# Designing a minibinder against an M48 family peptidase

The target is an M48 family peptidase from Planctomycetota, and the sequence shown may be a single domain of it.

Target sequence: MRETIATWLGSFALDPVLRTHAVEVFTALPEPVRRDLMDDPAFVICDIAAGPDALAEVPVGLPQPGRGARSVALKRTLIRRPAAFVRWVIAHELAHAHLRNEGREPGEDPERAADALAAEWGYPRP

Starting minibinder: RNRDGREVTIPVSDNKKVLKKAARELRKAGVAWATLNINDVDLGLHITIYIDAETGEVEIVKHPQ

All structures and binding effects described here are computed predictions, and none has been measured.

## The loop at binder position 41

The first mutant, Val41Tyr, ranks worse than the starting design. The binder's Val41 rests against the target's Thr77, Leu78 and Arg81. Tyrosine keeps those neighbors, reaches Phe85 and adds hydrogen bonds to Thr77 and Leu78. Nearby, however, the binder's Asn39 loses its backbone hydrogen bonds to the target's Ala73 and Lys75. The large ring may fit only by prying the adjacent strand away. The starting design remains the working design, the one on which the next mutant is built and against which it is judged.

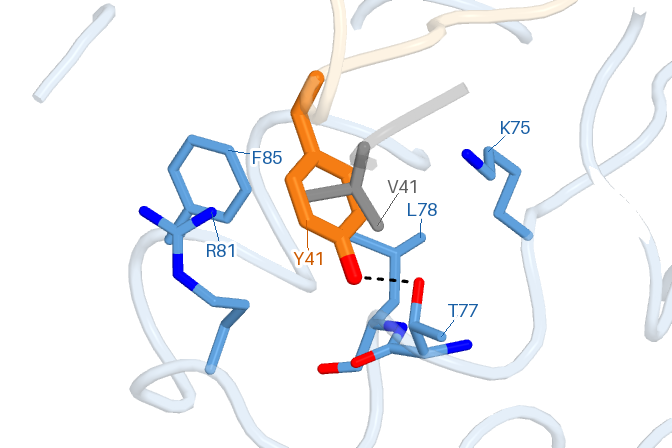
Val41Tyr beside the target's Lys75, Thr77, Leu78, Arg81 and Phe85, with the old side chain in gray, the new one in orange and target residues in blue. Dashes in these pictures mark polar contacts in a single prediction; the text goes by what most predictions agree on, which may be fewer bonds.

## The binder's helix

Glu25Lys ranks better and becomes the working design. Neither residue makes a lasting contact with the target from this helix position. Elsewhere, the binder's Arg3 settles against the target's Ser11 and Phe12, while its Leu36 leaves the target's Ser71. Reversing the charge could affect the binder's fold or its long-range electrostatics, but no direct contact explains the gain.

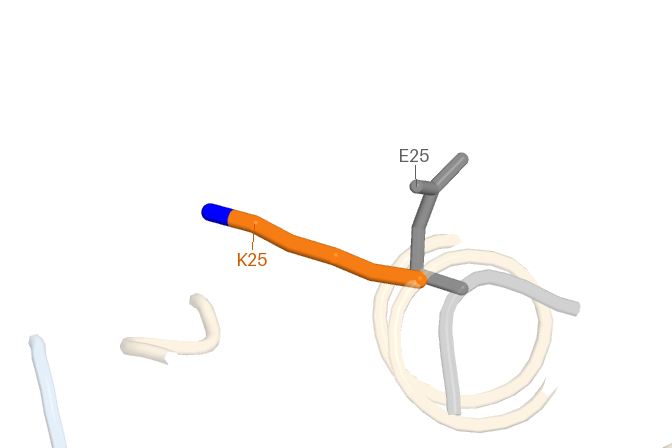
Glu25Lys, with no target residue near enough to be drawn.

## The paired strands and their loops

Thr35Met leaves the ranking about where it was, and threonine stays. This position lies in the binder's second strand, whose backbone pairs with the target's Ala69 and Ser71. Methionine preserves that pairing and, like threonine, lies against the target's Arg100, so its extra length finds no new partner.

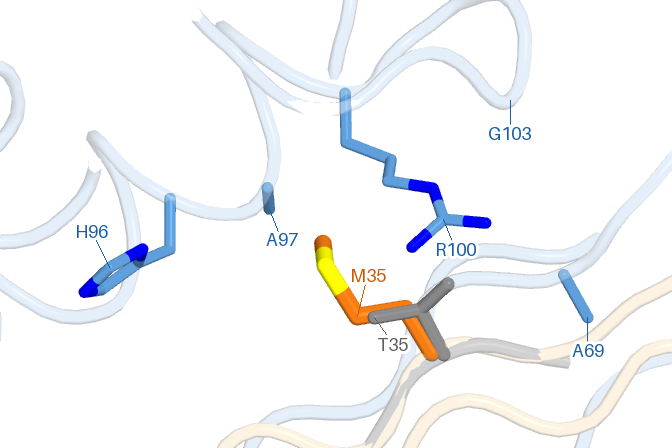
Thr35Met with the target's Ala69, His96, Ala97, Arg100 and Gly103.

With Ile10Lys and Leu43Val together, predicted binding is far weaker, and both are dropped. Ile10, in the binder's first strand, pairs with the backbone of the target's Val58 and touches Val60, while the binder's loop residue Leu43 meets the target's Asp53. In the mutant the binder shifts position. Lys10 makes a backbone hydrogen bond to the target's Lys75 instead, Val43 has no regular partner, and the binder's Val8 no longer pairs with the target's Val60. A charge at a hydrophobic strand contact is a plausible cause, though the two mutations cannot be separated.

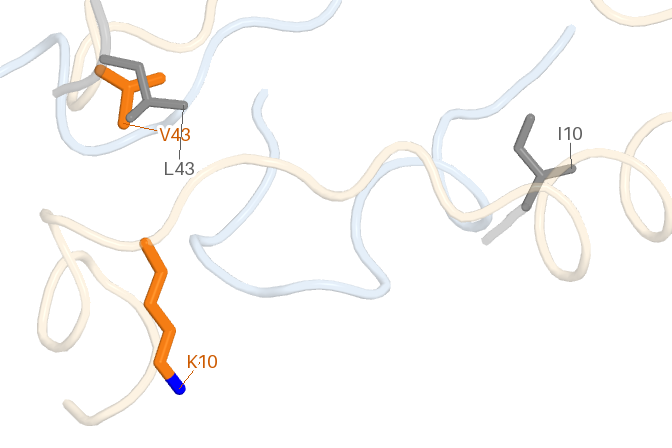
Ile10Lys and Leu43Val, with the old binder laid onto the new pose and no target residue close enough to draw.

Gly30Ala also ranks far worse and is discarded. The binder's Gly30, in the loop after the helix, only grazes the target's Pro65 and Gly66, yet with alanine the binder cannot be placed on the target with any confidence. Glycine can adopt backbone angles that strain other residues, and this loop may need them to position the second strand.

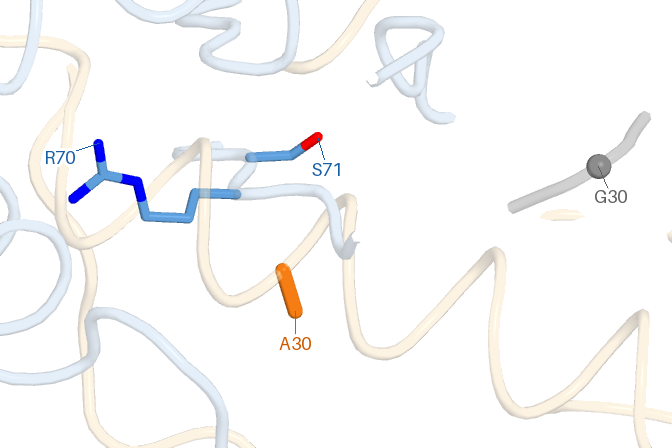
Gly30Ala laid onto the earlier design's pose, with the target's Arg70 and Ser71.

## The surface around the target's Phe85 and Trp88

Predicted binding weakens with Val41Phe, so valine is retained. In the working design it touches the target's Thr77, Leu78, Arg81 and Phe85, of which phenylalanine keeps only Leu78 and Phe85. As with tyrosine, the binder's Asn39 loses its backbone hydrogen bond to the target's Ala73. That shared loss suggests the bulk of the ring is the difficulty, with or without a hydroxyl group.

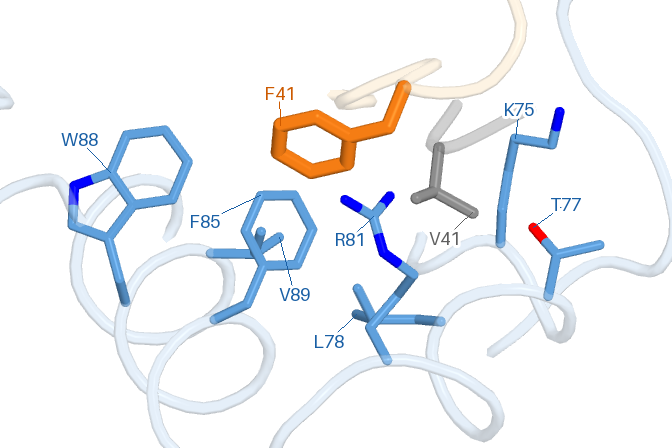
Val41Phe among the target's Lys75, Thr77, Leu78, Arg81, Phe85, Trp88 and Val89.

His46Phe strengthens predicted binding and joins Lys25 in the working design. From the binder's third strand, histidine hydrogen-bonds to the target's Glu93, His96 and Glu111. Phenylalanine gives up those bonds and lies against Trp88, Val89, His92 and Glu93 on a target helix. The binder's Asn39 also gains a backbone hydrogen bond to Glu93. Burying a nonpolar ring beside tryptophan and valine probably outweighs the lost bonds, since polar groups must shed water before they can pair.

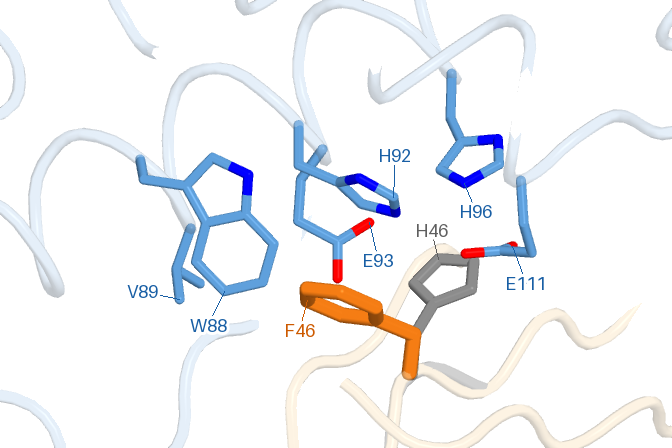
His46Phe with the target's Trp88, Val89, His92, Glu93, His96 and Glu111.

## Near the target's Arg100 and along its strands

Tyr50Gln makes no appreciable difference to the ranking and is not kept. Tyr50, also in the binder's third strand, only brushes the target's Arg100, Gly103 and Arg104, and glutamine comes just within reach of Asn101. Exchanging one marginal contact for another seems to matter little.

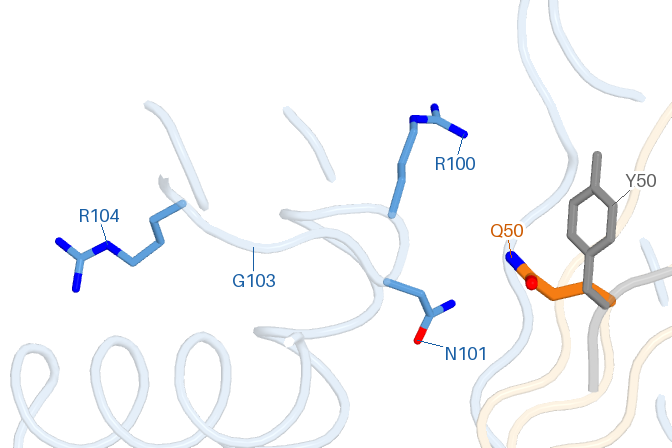
Tyr50Gln near the target's Arg100, Asn101, Gly103 and Arg104.

The double mutant Val8Ile and Thr35Ile ranks better, and both mutations enter the working design. In the binder's first strand, Ile8 keeps the backbone pairing with the target's Val60 and now touches Leu62. In the second, Ile35 still pairs with the target's Ala69 and Ser71, and lies against Gly103 as well as Arg100. Isoleucine branches at its first side-chain carbon, as valine and threonine do, so it may add nonpolar surface while still favoring a strand. Methionine at position 35 brought no gain, but neither isoleucine is tested alone, so the credit belongs to the pair.

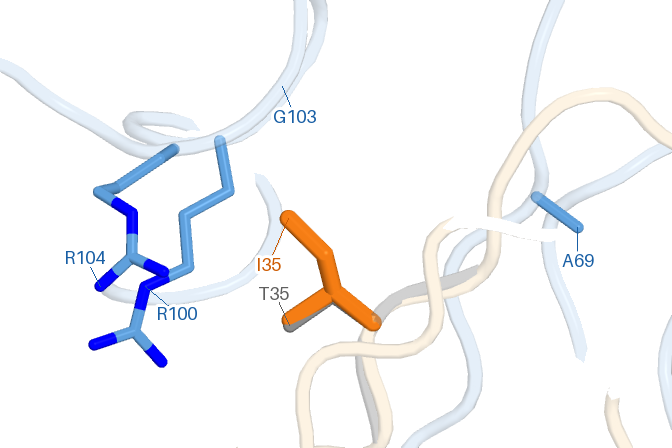
Thr35Ile with the target's Ala69, Arg100, Gly103 and Arg104.

Combining Asp14Leu with Trp33Tyr leaves predicted binding essentially unchanged, and neither is carried forward. In a binder loop, Leu14 retains aspartate's backbone hydrogen bond and contact with the target's Pro52, and adds contact with Asp53. In the second strand, Tyr33 keeps tryptophan's hold on the target's Gly68 and Ala69 but no longer reaches Glu102 or Gly103. The mutations may each be neutral or may offset one another. Both preserve their backbone bonds.

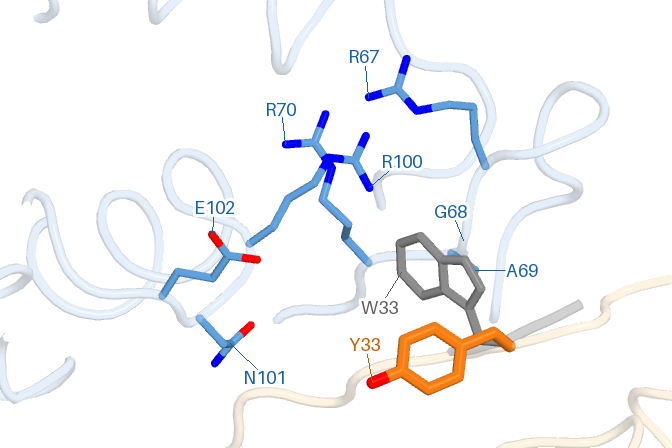
Trp33Tyr with the target's Arg67, Gly68, Ala69, Arg70, Arg100, Asn101 and Glu102.

Leu36His ranks worse, and leucine stays. From the binder's second strand, Leu36 makes only glancing contact with the target's Val58, Val60 and Ser71. Histidine sits against Val58 and hydrogen-bonds to Ser71, but the binder's Glu7 loses the target's Pro59, and its Ser13 loses a hydrogen bond to the target's Ala54. A polar ring may be poorly suited to the space beside these valines, unsettling the binder's first strand even as it makes a bond of its own.

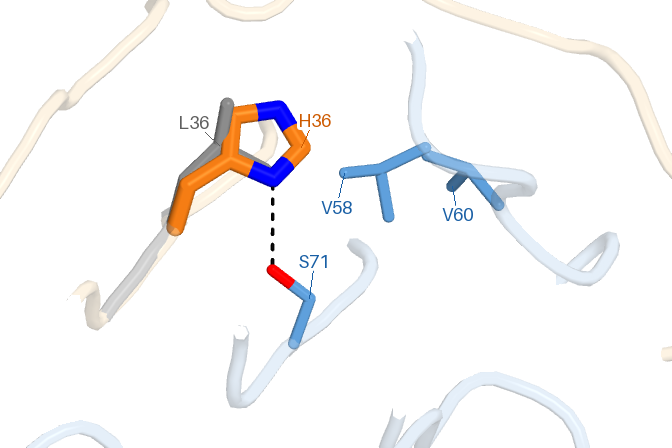
Leu36His beside the target's Val58, Val60 and Ser71.

## The edges of the interface

Arg1Asn ranks about level with the working design and is not adopted. The binder's first residue skims the target's Gly10 and Ser11 as arginine and has no settled contact as asparagine. Chain ends are often mobile, so there was probably little to lose.

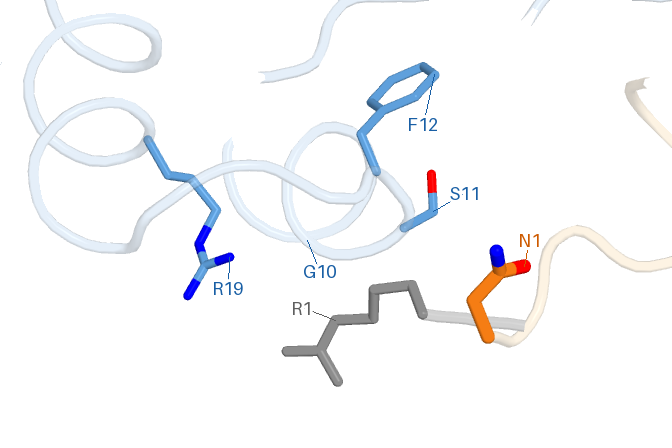
Arg1Asn near the target's Gly10, Ser11, Phe12 and Arg19.

Predicted binding hardly moves with Trp33Arg, and tryptophan remains. Arginine replaces the ring's contacts with the target's Gly68, Glu102 and Gly103 with a salt bridge to Glu102 and a hydrogen bond to the backbone of Gly66. The backbone pairing with the target's Ala69 survives, as it did with tyrosine. That pairing may matter more than the side chain, or the polar contacts may simply make up for the ring.

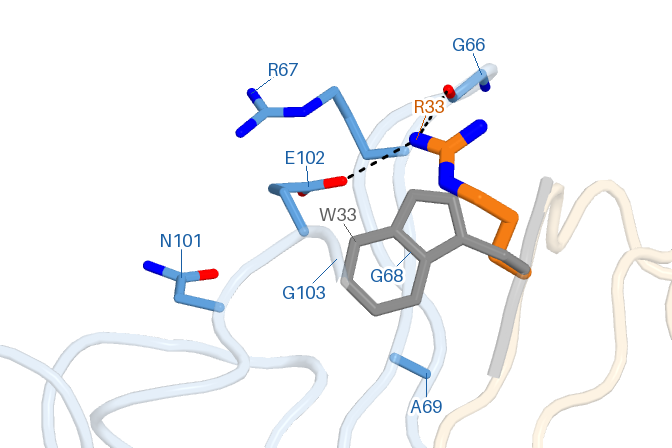
Trp33Arg with the target's Gly66, Arg67, Gly68, Ala69, Asn101, Glu102 and Gly103.

Glu59Asp and Gln65Trp together give weaker predicted binding and are set aside. Glu59, in the binder's fourth strand, forms a salt bridge with the target's Arg104, which the shorter aspartate does not make. At the binder's C-terminus, Trp65 keeps the backbone hydrogen bond to the target's Arg125 and adds contact with Phe85. The binder's Thr48 also loses its hydrogen bond to the target's Arg100. The missing salt bridge is a reasonable suspect, but the tryptophan could contribute too.

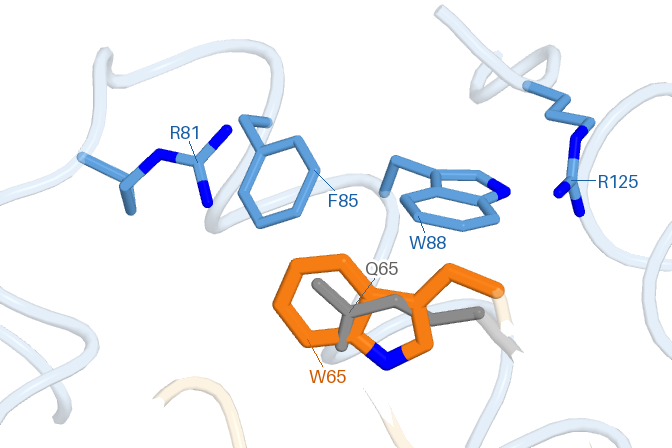
Gln65Trp with the target's Arg81, Phe85, Trp88 and Arg125.

## The end of the binder's second strand and its loop

Ile38Val ranks much the same, leaving the working design as it is. Both side chains touch the target's Pro52, although the binder's Val12 loses side-chain contact with the target's Ala56. Valine keeps the branched, nonpolar character, and isoleucine's extra carbon appears dispensable.

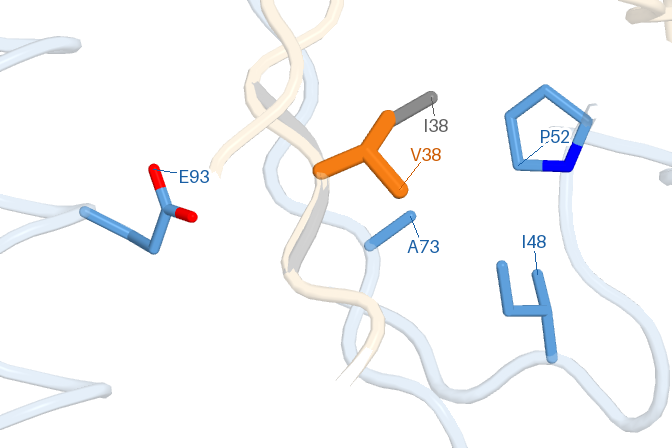
Ile38Val with the target's Ile48, Pro52, Ala73 and Glu93.

Val41Ala produces no clear change in predicted binding and is not kept. Alanine holds on to the target's Leu78 while giving up Thr77 and Arg81, and the binder's Asn39 keeps its backbone bonds. Read alongside the tyrosine and phenylalanine mutants, this suggests that filling the site matters less than leaving the neighboring strand undisturbed.

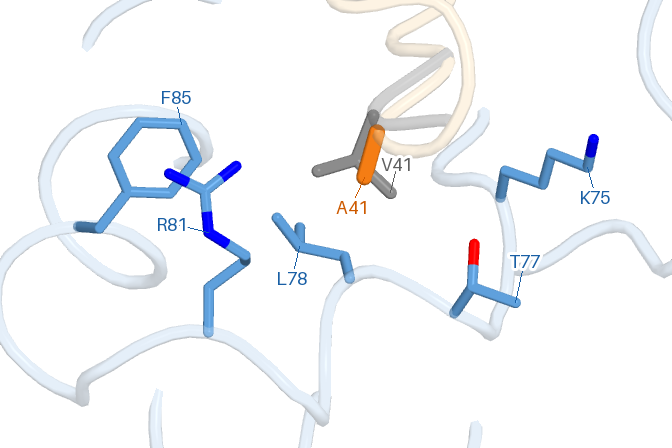
Val41Ala beside the target's Lys75, Thr77, Leu78, Arg81 and Phe85.

## What this target wants from a binder

The best design carries Val8Ile, Glu25Lys, Thr35Ile and His46Phe. It ranks far better than the starting design, and its interface is predicted with confidence.

Final minibinder: RNRDGREITIPVSDNKKVLKKAARKLRKAGVAWAILNINDVDLGLFITIYIDAETGEVEIVKHPQ

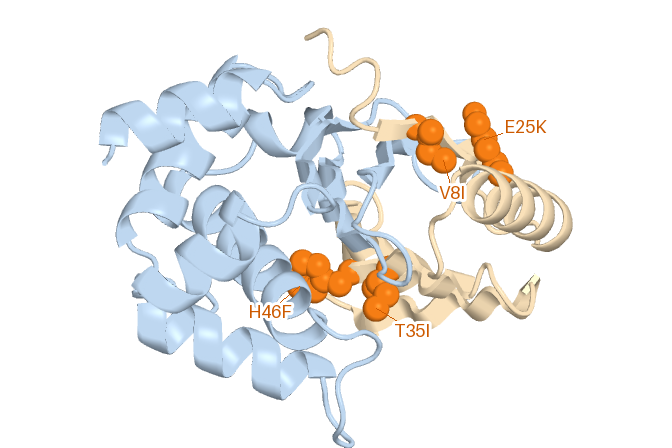
The whole final complex, with the target in pale blue, the binder in pale orange and the side chains that differ from the start as orange spheres.

The predictions favor a binder anchored by backbone pairing along two stretches of the target. Binder positions 8, 10 and 12 pair with Val60, Val58 and Ala56, while positions 33, 35, 37 and 39 follow the target from Ala69 to Lys75. Branched nonpolar side chains suit binder positions 8, 10, 12 and 35, with the isoleucines at 8 and 35 supported as a pair. Leucine is preferred to histidine at 36, and isoleucine or valine serves at 38.

Beyond that pairing, the predictions favor phenylalanine at binder position 46, against the target's Trp88 and Val89, and lysine at 25 for reasons that remain unclear. The binder's Asp40 and Asp42 form modelled salt bridges with the target's Lys75, as does its Glu59 with the target's Arg104. These seem worth preserving, although none is tested alone. Binder positions 1, 33 and 50 tolerate the substitutions tried.

The changes to avoid, on these predictions, are replacing the binder's Gly30, putting an aromatic ring at 41 where valine or alanine suffices, and probably introducing a charge at 10. A side chain that gains contacts of its own can still rank worse when the strand pairing around it loosens.